The target is UPF0145 protein CTC_01500, from bacteria.

Target sequence: MILSNLSYIDNKELETINIVEGVCVFSKNVGKDIMASFKNVVGGEIKSYSEMVRDVKDTAVKKMVEEAKNLGADAVINIRYAMTSMSQGSTLAVIVSGTAVKVKGE

Starting nanobody, numbered sequentially along the chain: QVQLVESGGGLVQPGGRLRLSCAASGFTEDIIAMQWYRQSPGTERELVAAILISGGRTDYGDSVKGRFTISRDNAKTTVYLEMNSLKPEDTATYYCSAGTYQRKYWGRGTQVTVSS

Predicted complex (target, then binder):
């Protein structure tokens, strides 16, 4: 699956299928509880907060890609990310969207 | 509906063994970690064992290290606790928990009693 934030793929003609989206929500308190369960690492740090945000983003992308695959897409273009915090910063939501397309002649 | 269902508890003699199971179902979110906790009357809930779903890293409470083993089914969200060399001090209600990015879920618990 080709992923791009551009509206085109070099030297390819595209057929638009549909918008596709992925959403993932993260709770900081749950992240702390998970990290506390693994105490053999210095400082108790299995994952930094940035690594957890990356995992949330990767999970949202995975969901979007599965939607695109179910539609028979070859690529997702126009990929956009949105991120918002809720509950005074204790909850993070990541939304990713894009356009599922088919590459003509494939 | 999200569910965590523990099984395998019971009455066993000192030095015995038990295997607990925790089956997770109805999850629409990826499970990141699963844990076993226990609680005896008059005590606080304590961590027994933990497993990180990605990579399979495990950790144990000091009082059970070397006697208990946490493991999981590779294809399913079922977690096991193999308990060997059981002592009367291991008598407790054992709870399974599962953490996603959004929340932590708890089972109803299963009783383990180690007695002559």
């Amino acid at each position: 699956m080709i992923l791009s934030n551009l509206s085109y793929i070099d030297n390819k003609e595209l057929e638009t299928i549909n918008i596709v989206e992925g959403v993932c929500v993260f709770s900081k308190n749950v992240g702390k509880d998970i990290m506390a369960s693994f105490k053999n690492v210095v400082g108790g740090e299995i994952k930094s907060y940035s690594e957890m945000v990356r995992d949330v983003k990767d999970t949202a992308v995975k969901k979007m890609v599965e939607e695109a695959k179910n539609l028979g897409a070859d690529a997702v273009i126009n990929i956009r990310y949105a991120m918002t915090s809720m509950s005074q910063g204790s909850t993070l939501a990541v939304i990713v969207s894009g356009t599922a397309v088919k590459v003509k002649g494939e | 509906q999200v569910q965590l269902v523990e099984s395998g508890g019971g009455l066993v003699q000192p030095g015995g063994r038990l295997r607990l199971s925790c089956a997770a179902s109805g999850f629409t979110e990826d499970i990141i970690a699963m844990q076993w906790y226990r609680q005896s009357p008059g005590t606080e809930r304590e961590l027994v064992a933990a497993i990180l779903i990605s990579g399979g890293r495990t950790d144990y409470g000091d009082s059970v290290k070397g006697r208990f083993t946490i493991s999981r089914d590779n294809a399913k969200t079922t977690v096991y606790l193999e308990m060997n060399s059981l002592k009367p001090e291991d008598t407790a209600t054992y709870y399974c928990s599962a953490g996603t990015y959004q929340r932590k879920y708890w089972g109803r618990g299963t009783q383990v009693t180690v007695s002559s």

All structures and binding outcomes here are computed predictions, and none comes from an experiment.

## Mutant 1

The starting nanobody has no reliably modelled position on the target, so its contacts are unknown. What happens with glutamine in place of its Ala50, in CDR2, and valine in place of Gly99, in CDR3?

Result: Predicted affinity decreases, and the starting design remains the current lead. The mutant cannot be placed reliably either, so no contacts explain the loss.

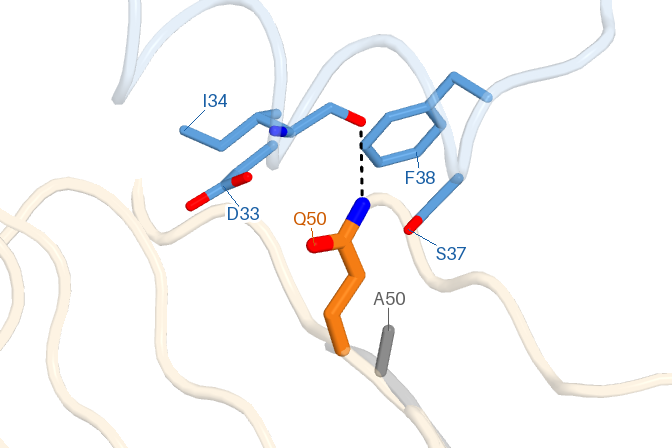
Glutamine (orange) in place of Ala50 (gray), with target Asp33, Ile34, Ser37 and Phe38 (blue). The close-ups each come from a single predicted structure, whose polar contacts are dashed; the discussion ignores those that don't recur across predictions.

## Mutant 2

How does the binder fare with glutamate in place of Leu52, in CDR2, and isoleucine in place of Thr100, in CDR3?

Result: It ranks worse, and both changes are dropped. Its placement is still uncertain, leaving the cause open.

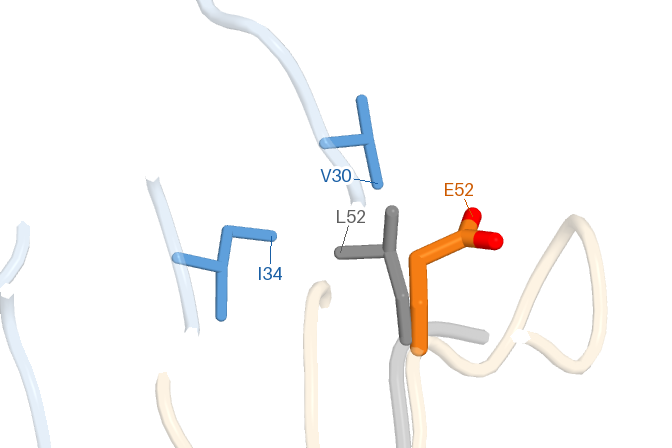
Glutamate in place of Leu52, with target Val30 and Ile34 and the old binder overlaid on the new pose.

## Mutant 3

What about two rings in CDR2, proline in place of Ala50 and tyrosine in place of Leu52?

Result: Predicted affinity is about the same, and no dependable binding mode emerges. Neither change is kept.

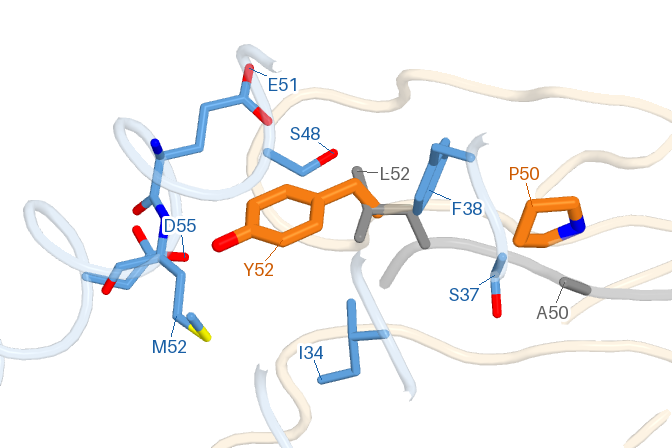
Proline and tyrosine at binder positions 50 and 52, with target Ile34, Ser37, Phe38 and Met52.

## Mutant 4

Also in CDR2, what comes of a smaller valine in place of Ile51 and a positive arginine in place of Leu52?

Result: The mutant ranks about level with the starting design, which stays the current lead. There are still no trustworthy contacts to interpret.

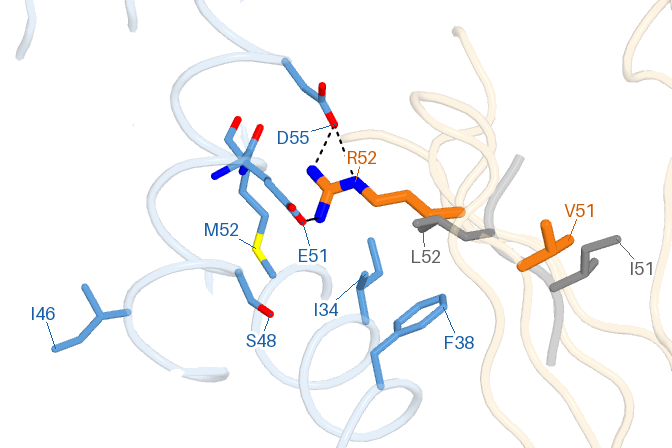
Valine and arginine at binder positions 51 and 52, with target Phe38, Glu51 and Asp55.

## Mutant 5

How does the binder respond to leucine in place of Ile51 and, in CDR3, histidine in place of Tyr101?

Result: Predicted affinity increases, giving a new current lead with a well-defined position. His101 rests against target Cys24, Phe26, Val56 and Thr59, hydrogen-bonds to target Asp55, and pairs its backbone with that of Ser27 in a target strand. Leu51 only grazes target Phe38. The contacts suggest a larger role for histidine, but neither change is tested alone.

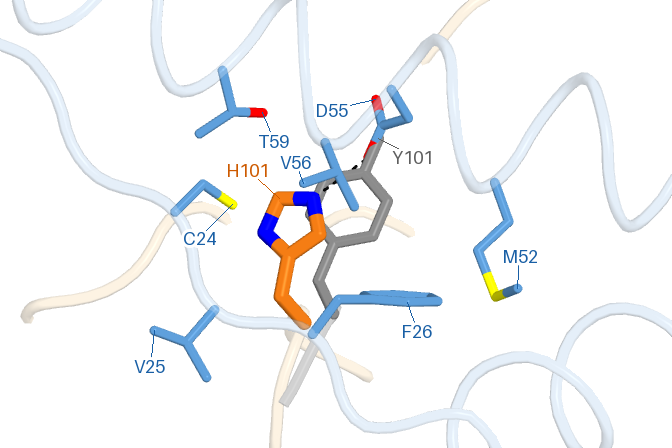
Histidine in place of Tyr101, with target Cys24, Phe26, Asp55, Val56 and Thr59.

## Mutant 6

Binder Ile32, in CDR1, lies against target Ile34, and binder Leu52 against target Phe38. What follows from valine in place of Ile32 and phenylalanine in place of Leu52?

Result: The pair is predicted to stabilize the complex and is kept. Val32 still meets target Ile34, while Phe52 spans target Ile34, Phe38, Glu51 and Met52. Elsewhere, binder Arg57 gains contact with target Glu51 and a hydrogen bond to the target's Gly44 backbone, and binder Asp59 reaches target Asn40. Broader coverage of this largely hydrophobic helical surface may contribute.

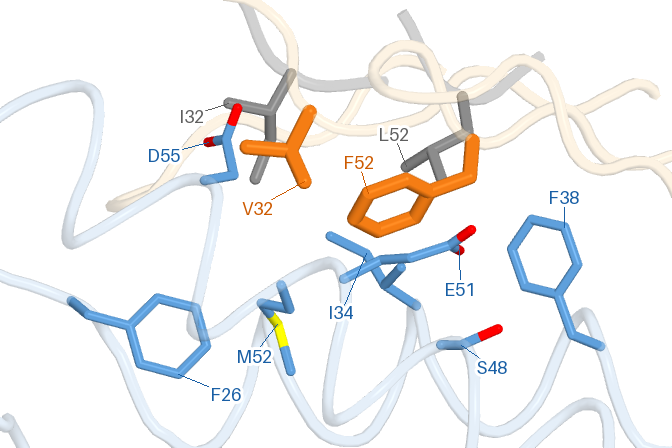
Valine and phenylalanine at binder positions 32 and 52, with target Ile34, Phe38, Glu51 and Met52.

## Mutant 7

Binder Ala50 sits against target Ser37 and Phe38, beside the patch under Phe52. What is the effect of phenylalanine in place of Ala50 and tyrosine in place of Phe52?

Result: Predicted affinity decreases sharply, and the current lead stands. The binder can no longer be placed reliably. Position 50 may lack room for a ring, or the tyrosine hydroxyl may be costly to bury.

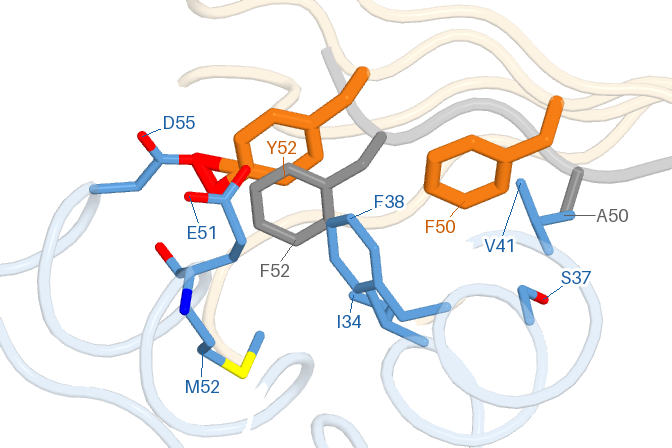
Phenylalanine and tyrosine at binder positions 50 and 52, with target Ile34, Ser37, Phe38 and Met52.

## Mutant 8

Binder Gly55, in CDR2, has no consistent partner, and Gly99 just brushes target Ile34. What happens with serine in place of Gly55 and valine in place of Gly99?

Result: These changes are predicted to boost binding, and both carry forward. Ser55 hydrogen-bonds to target Glu51, and Val99 nestles against target Val30 and Ile34. Binder Gln35 gains a hydrogen bond to target Asp33, while binder Val32 and Ala33 lose contact with target Ile34.

Each new side chain seems suited to its neighbors, a hydroxyl by a carboxylate and a hydrocarbon among hydrocarbons. The same valine appears in mutant 1, so that loss may reflect Gln50 or the different background.

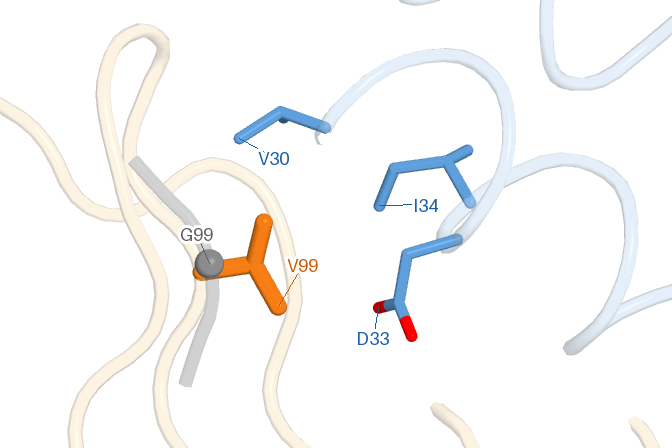
Valine in place of Gly99, with target Val30, Asp33 and Ile34.

## Mutant 9

Binder Ser55 bonds to target Glu51. Asp59, also in CDR2, touches target Phe38, Asn40 and Val41 and hydrogen-bonds to the backbone of the target loop from Lys39 to Val41. What about proline in place of Ser55 and tyrosine in place of Asp59?

Result: The mutant ranks far worse, lacks a credible binding mode and is discarded. Lost hydrogen bonds are a likely cause, since proline has no hydroxyl and tyrosine cannot gather backbone amides as a compact carboxylate can.

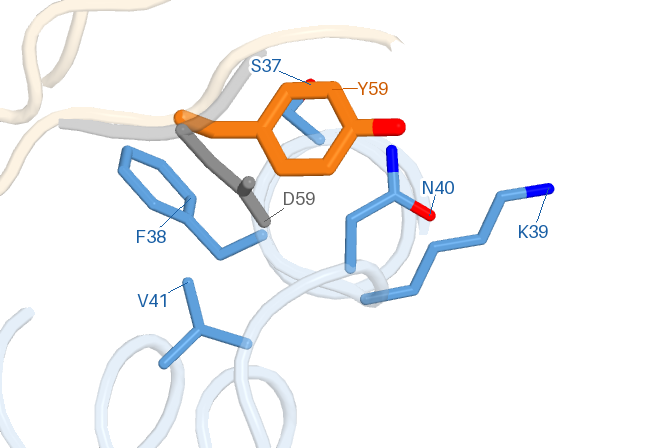
Tyrosine in place of Asp59, overlaid on the earlier pose, with target Ser37 through Val41.

## Mutant 10

In CDR2, Leu51 makes only glancing contact with target Phe38, as Ser54 does with target Asp55. How does the binder fare with lysine in place of Leu51 and glycine in place of Ser54?

Result: The pair is predicted to destabilize the complex greatly and is dropped. The binder's position becomes uncertain, which such light contacts do not explain. An altered CDR2 shape is one possibility.

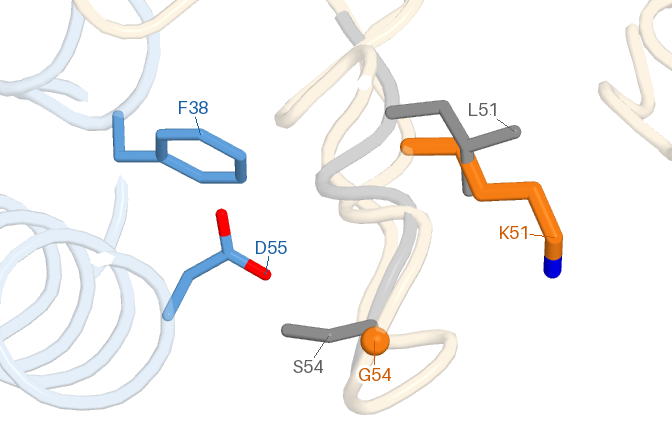
Lysine and glycine at binder positions 51 and 54, with target Phe38 and Asp55.

## Mutant 11

In CDR3, Val99 meets target Val30 and Ile34, and Gln102 hydrogen-bonds to the backbone of target Val25. What does glutamate in place of both Val99 and Gln102 do?

Result: Predicted affinity decreases steeply, and neither change survives. No reliable placement remains. A charge at position 99 probably suits the hydrophobic patch poorly, especially with target Asp33 nearby, though the second glutamate may also matter.

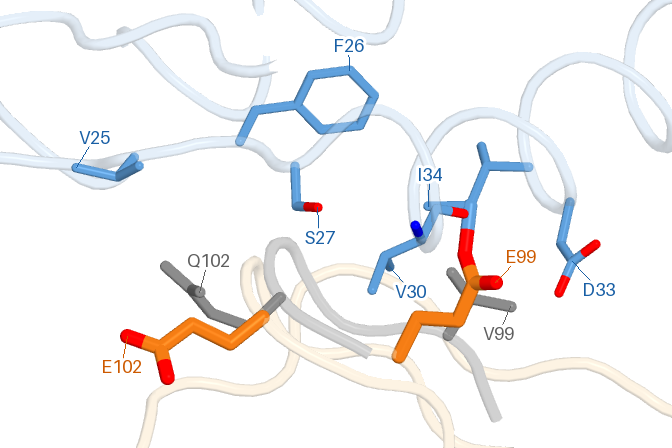
Glutamates at binder positions 99 and 102, with target Val25, Val30, Asp33 and Ile34.

## Mutant 12

Binder Phe52 covers the patch around target Ile34 and Phe38, while His101 lies by target Phe26 and bonds to target Ser27 and Asp55. What happens with leucine in place of Phe52 and isoleucine in place of His101?

Result: The mutant ranks far worse and is set aside, with no dependable contacts. Leu52 allows a defined complex in mutant 5, so suspicion leans toward isoleucine, whose branch near the backbone may fit poorly beside the target strand.

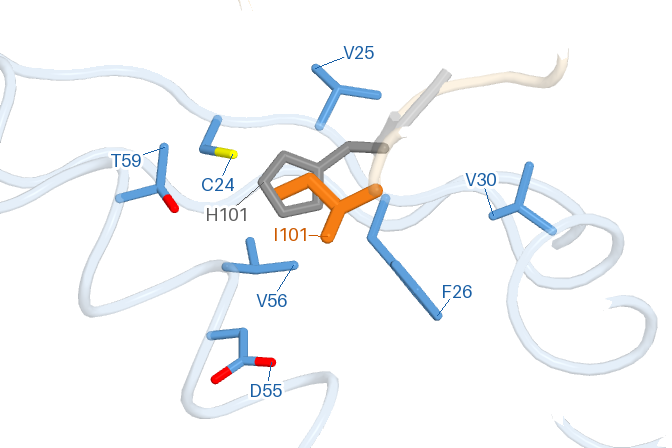
Isoleucine in place of His101, with target Cys24, Phe26, Asp55 and Val56.

## Mutant 13

Binder Ala50 touches target Ser37 and Phe38, and Gln102 reaches the backbone of target Val25. What follows from methionine in place of Ala50 and asparagine in place of Gln102?

Result: The changes are predicted to diminish binding severely, so the current lead holds. The model cannot settle where this mutant sits. Crowding at position 50 would agree with mutants 1 and 7, although the shorter asparagine could also miss its partner.

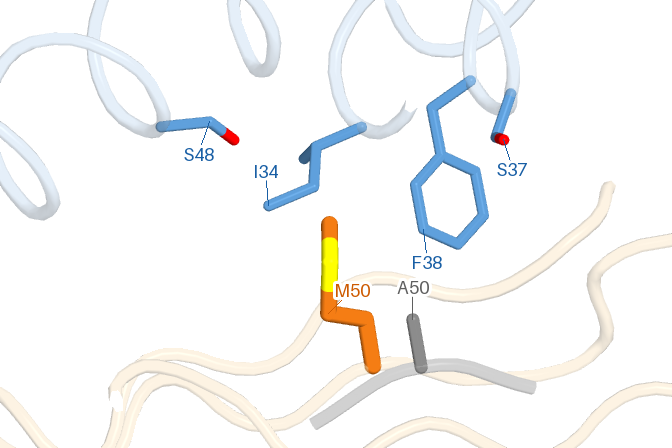
Methionine in place of Ala50, with target Ile34, Ser37, Phe38 and Ser48.

## Mutant 14

Binder Asp30, in CDR1, forms a salt bridge with target Lys62, and Phe52 contacts target Ile34, Phe38, Glu51 and Met52. What about valine in place of Asp30 and methionine in place of Phe52?

Result: Predicted affinity increases, making this the current lead. The valine only skims target Thr59, and the methionine lies along target Ile34, Phe38, Ser48 and Glu51. The salt bridge is gone, as are binder Gln102's hydrogen bond and Arg57's packing against target Glu51. These contacts do not readily explain the gain, though flexible methionine may fit the helices more comfortably.

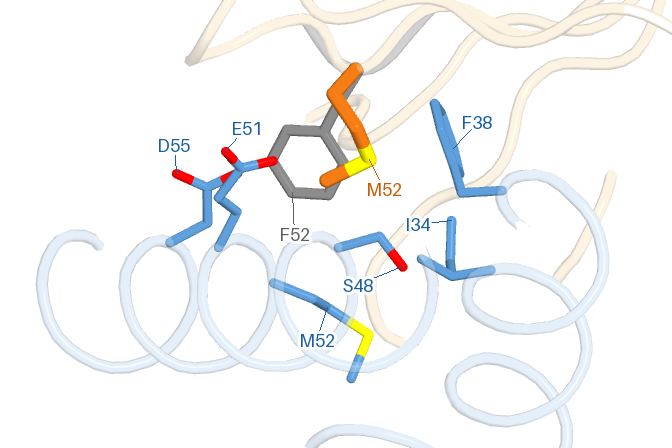
Methionine in place of Phe52, with target Ile34, Phe38, Ser48 and Glu51.

## Mutant 15

In CDR2, Thr58 lightly touches target Phe38 and Val41, and Asp59 bonds to the target backbone from Lys39 to Val41. How does the binder respond to valine in place of Thr58 and glutamate in place of Asp59?

Result: It ranks far worse, and both changes are dropped. Val58 grazes target Phe38, and Glu59 touches target Ser37, Phe38 and Asn40 without the backbone hydrogen bonds. Binder Ala50 loses target Ser37, although Arg57 gains a bond to the target's Gly44 backbone and His101 a contact with target Asp55. Glutamate keeps the charge, but its extra carbon probably moves the carboxylate out of register with the loop.

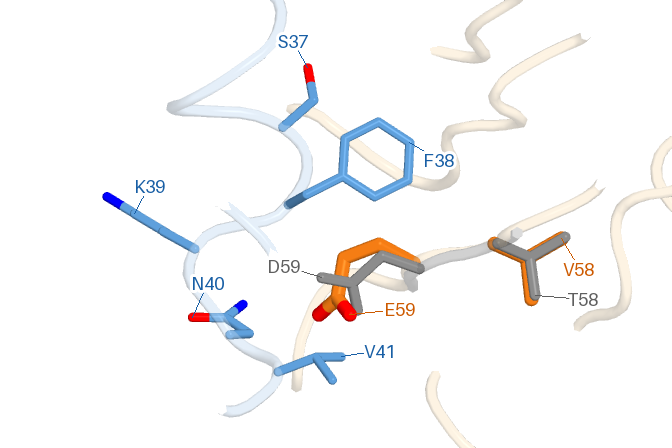
Valine and glutamate at binder positions 58 and 59, with target Ser37 through Val41.

## Mutant 16

Arg57, in CDR2, lies against target Lys47 and forms a salt bridge with target Glu51. Binder His101 touches target Cys24, Phe26, Val56 and Thr59 and pairs with the Ser27 backbone. What comes of phenylalanine in place of Arg57 and proline in place of His101?

Result: The pair is predicted to stabilize the complex and joins the current lead. Phe57 spreads over target Phe38, Val41, Gly44 and Lys47. Pro101 keeps target Phe26, Val56 and the Ser27 backbone bond. Binder Ser54 gains a hydrogen bond to target Asp55, while binder Tyr37 loses one to target Asp33. Burying more nonpolar surface may outweigh the lost salt bridge.

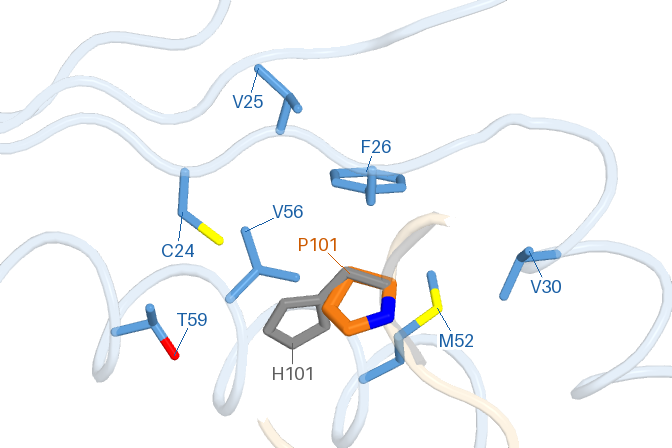
Proline in place of His101, with target Cys24, Phe26, Val56 and Thr59.

## Mutant 17

Binder Phe57 covers target Phe38, Val41, Gly44 and Lys47, and Pro101 sits by target Phe26, Ser27 and Val56. What happens with arginine in place of Phe57 and phenylalanine in place of Pro101?

Result: Predicted affinity is essentially unchanged, and the current lead stays. Arg57 touches target Lys47 and restores the salt bridge to target Glu51. Phe101 contacts target Cys24, Phe26, Asp55, Val56 and Thr59 and keeps the Ser27 bond. Binder Ser55 adds packing against target Glu51, and Gln102 regains its bond to target Val25. Wider contact at position 101 may offset narrower contact at 57.

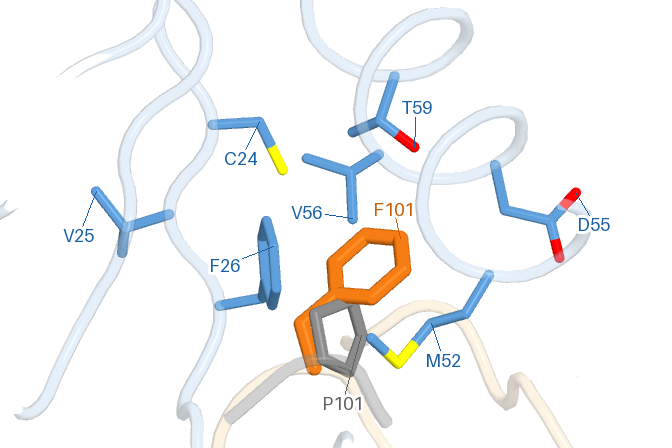
Phenylalanine in place of Pro101, with target Cys24, Phe26, Asp55, Val56 and Thr59.

## The design and its interface

The best design overall is mutant 16, which ranks far better than the start and has a confidently predicted interface. It carries the new residues Val30, Val32, Leu51, Met52, Ser55, Phe57, Val99 and Pro101.

Final sequence: QVQLVESGGGLVQPGGRLRLSCAASGFTEVIVAMQWYRQSPGTERELVAALMISSGFTDYGDSVKGRFTISRDNAKTTVYLEMNSLKPEDTATYYCSAVTPQRKYWGRGTQVTVSS

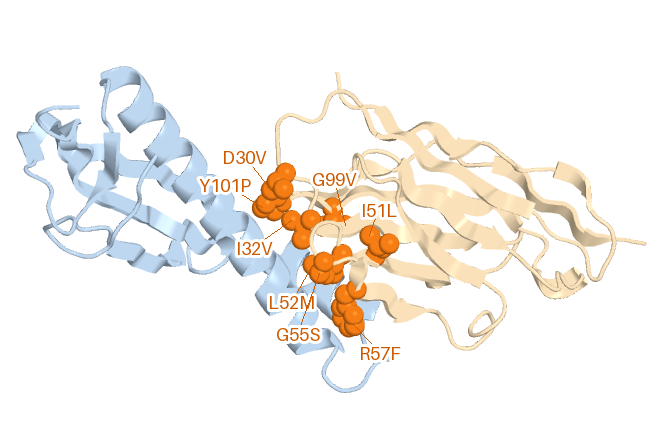
The whole final complex, with the target pale blue, the binder pale orange and side chains that differ from the start as orange spheres.

Because the changes come in pairs, preferences at single positions are inferences. The predictions favor hydrophobic cover around target Ile34 and Phe38, supplied by methionine at binder position 52, phenylalanine at 57, valine at 99 and a small alanine at 50. At binder position 101, they favor a ring against target Phe26 and Val56, with a backbone bond to target Ser27. Histidine, proline and phenylalanine all provide this, although designs with the original tyrosine never reach a reliable placement.

Among polar contacts, the predictions favor aspartate at binder position 59, bonded to the target backbone from Lys39 to Val41. Binder Ser54 and Ser55 offer hydroxyls to target Asp55 and Glu51, and binder Gln35 and Lys104 engage target Asp33. The salt bridges from binder positions 30 and 57 appear dispensable.

The predictions disfavor designs with a long or bulky residue at 50, a charge at 51 or 99, isoleucine at 101, or either tested replacement for Asp59, even the closely related glutamate.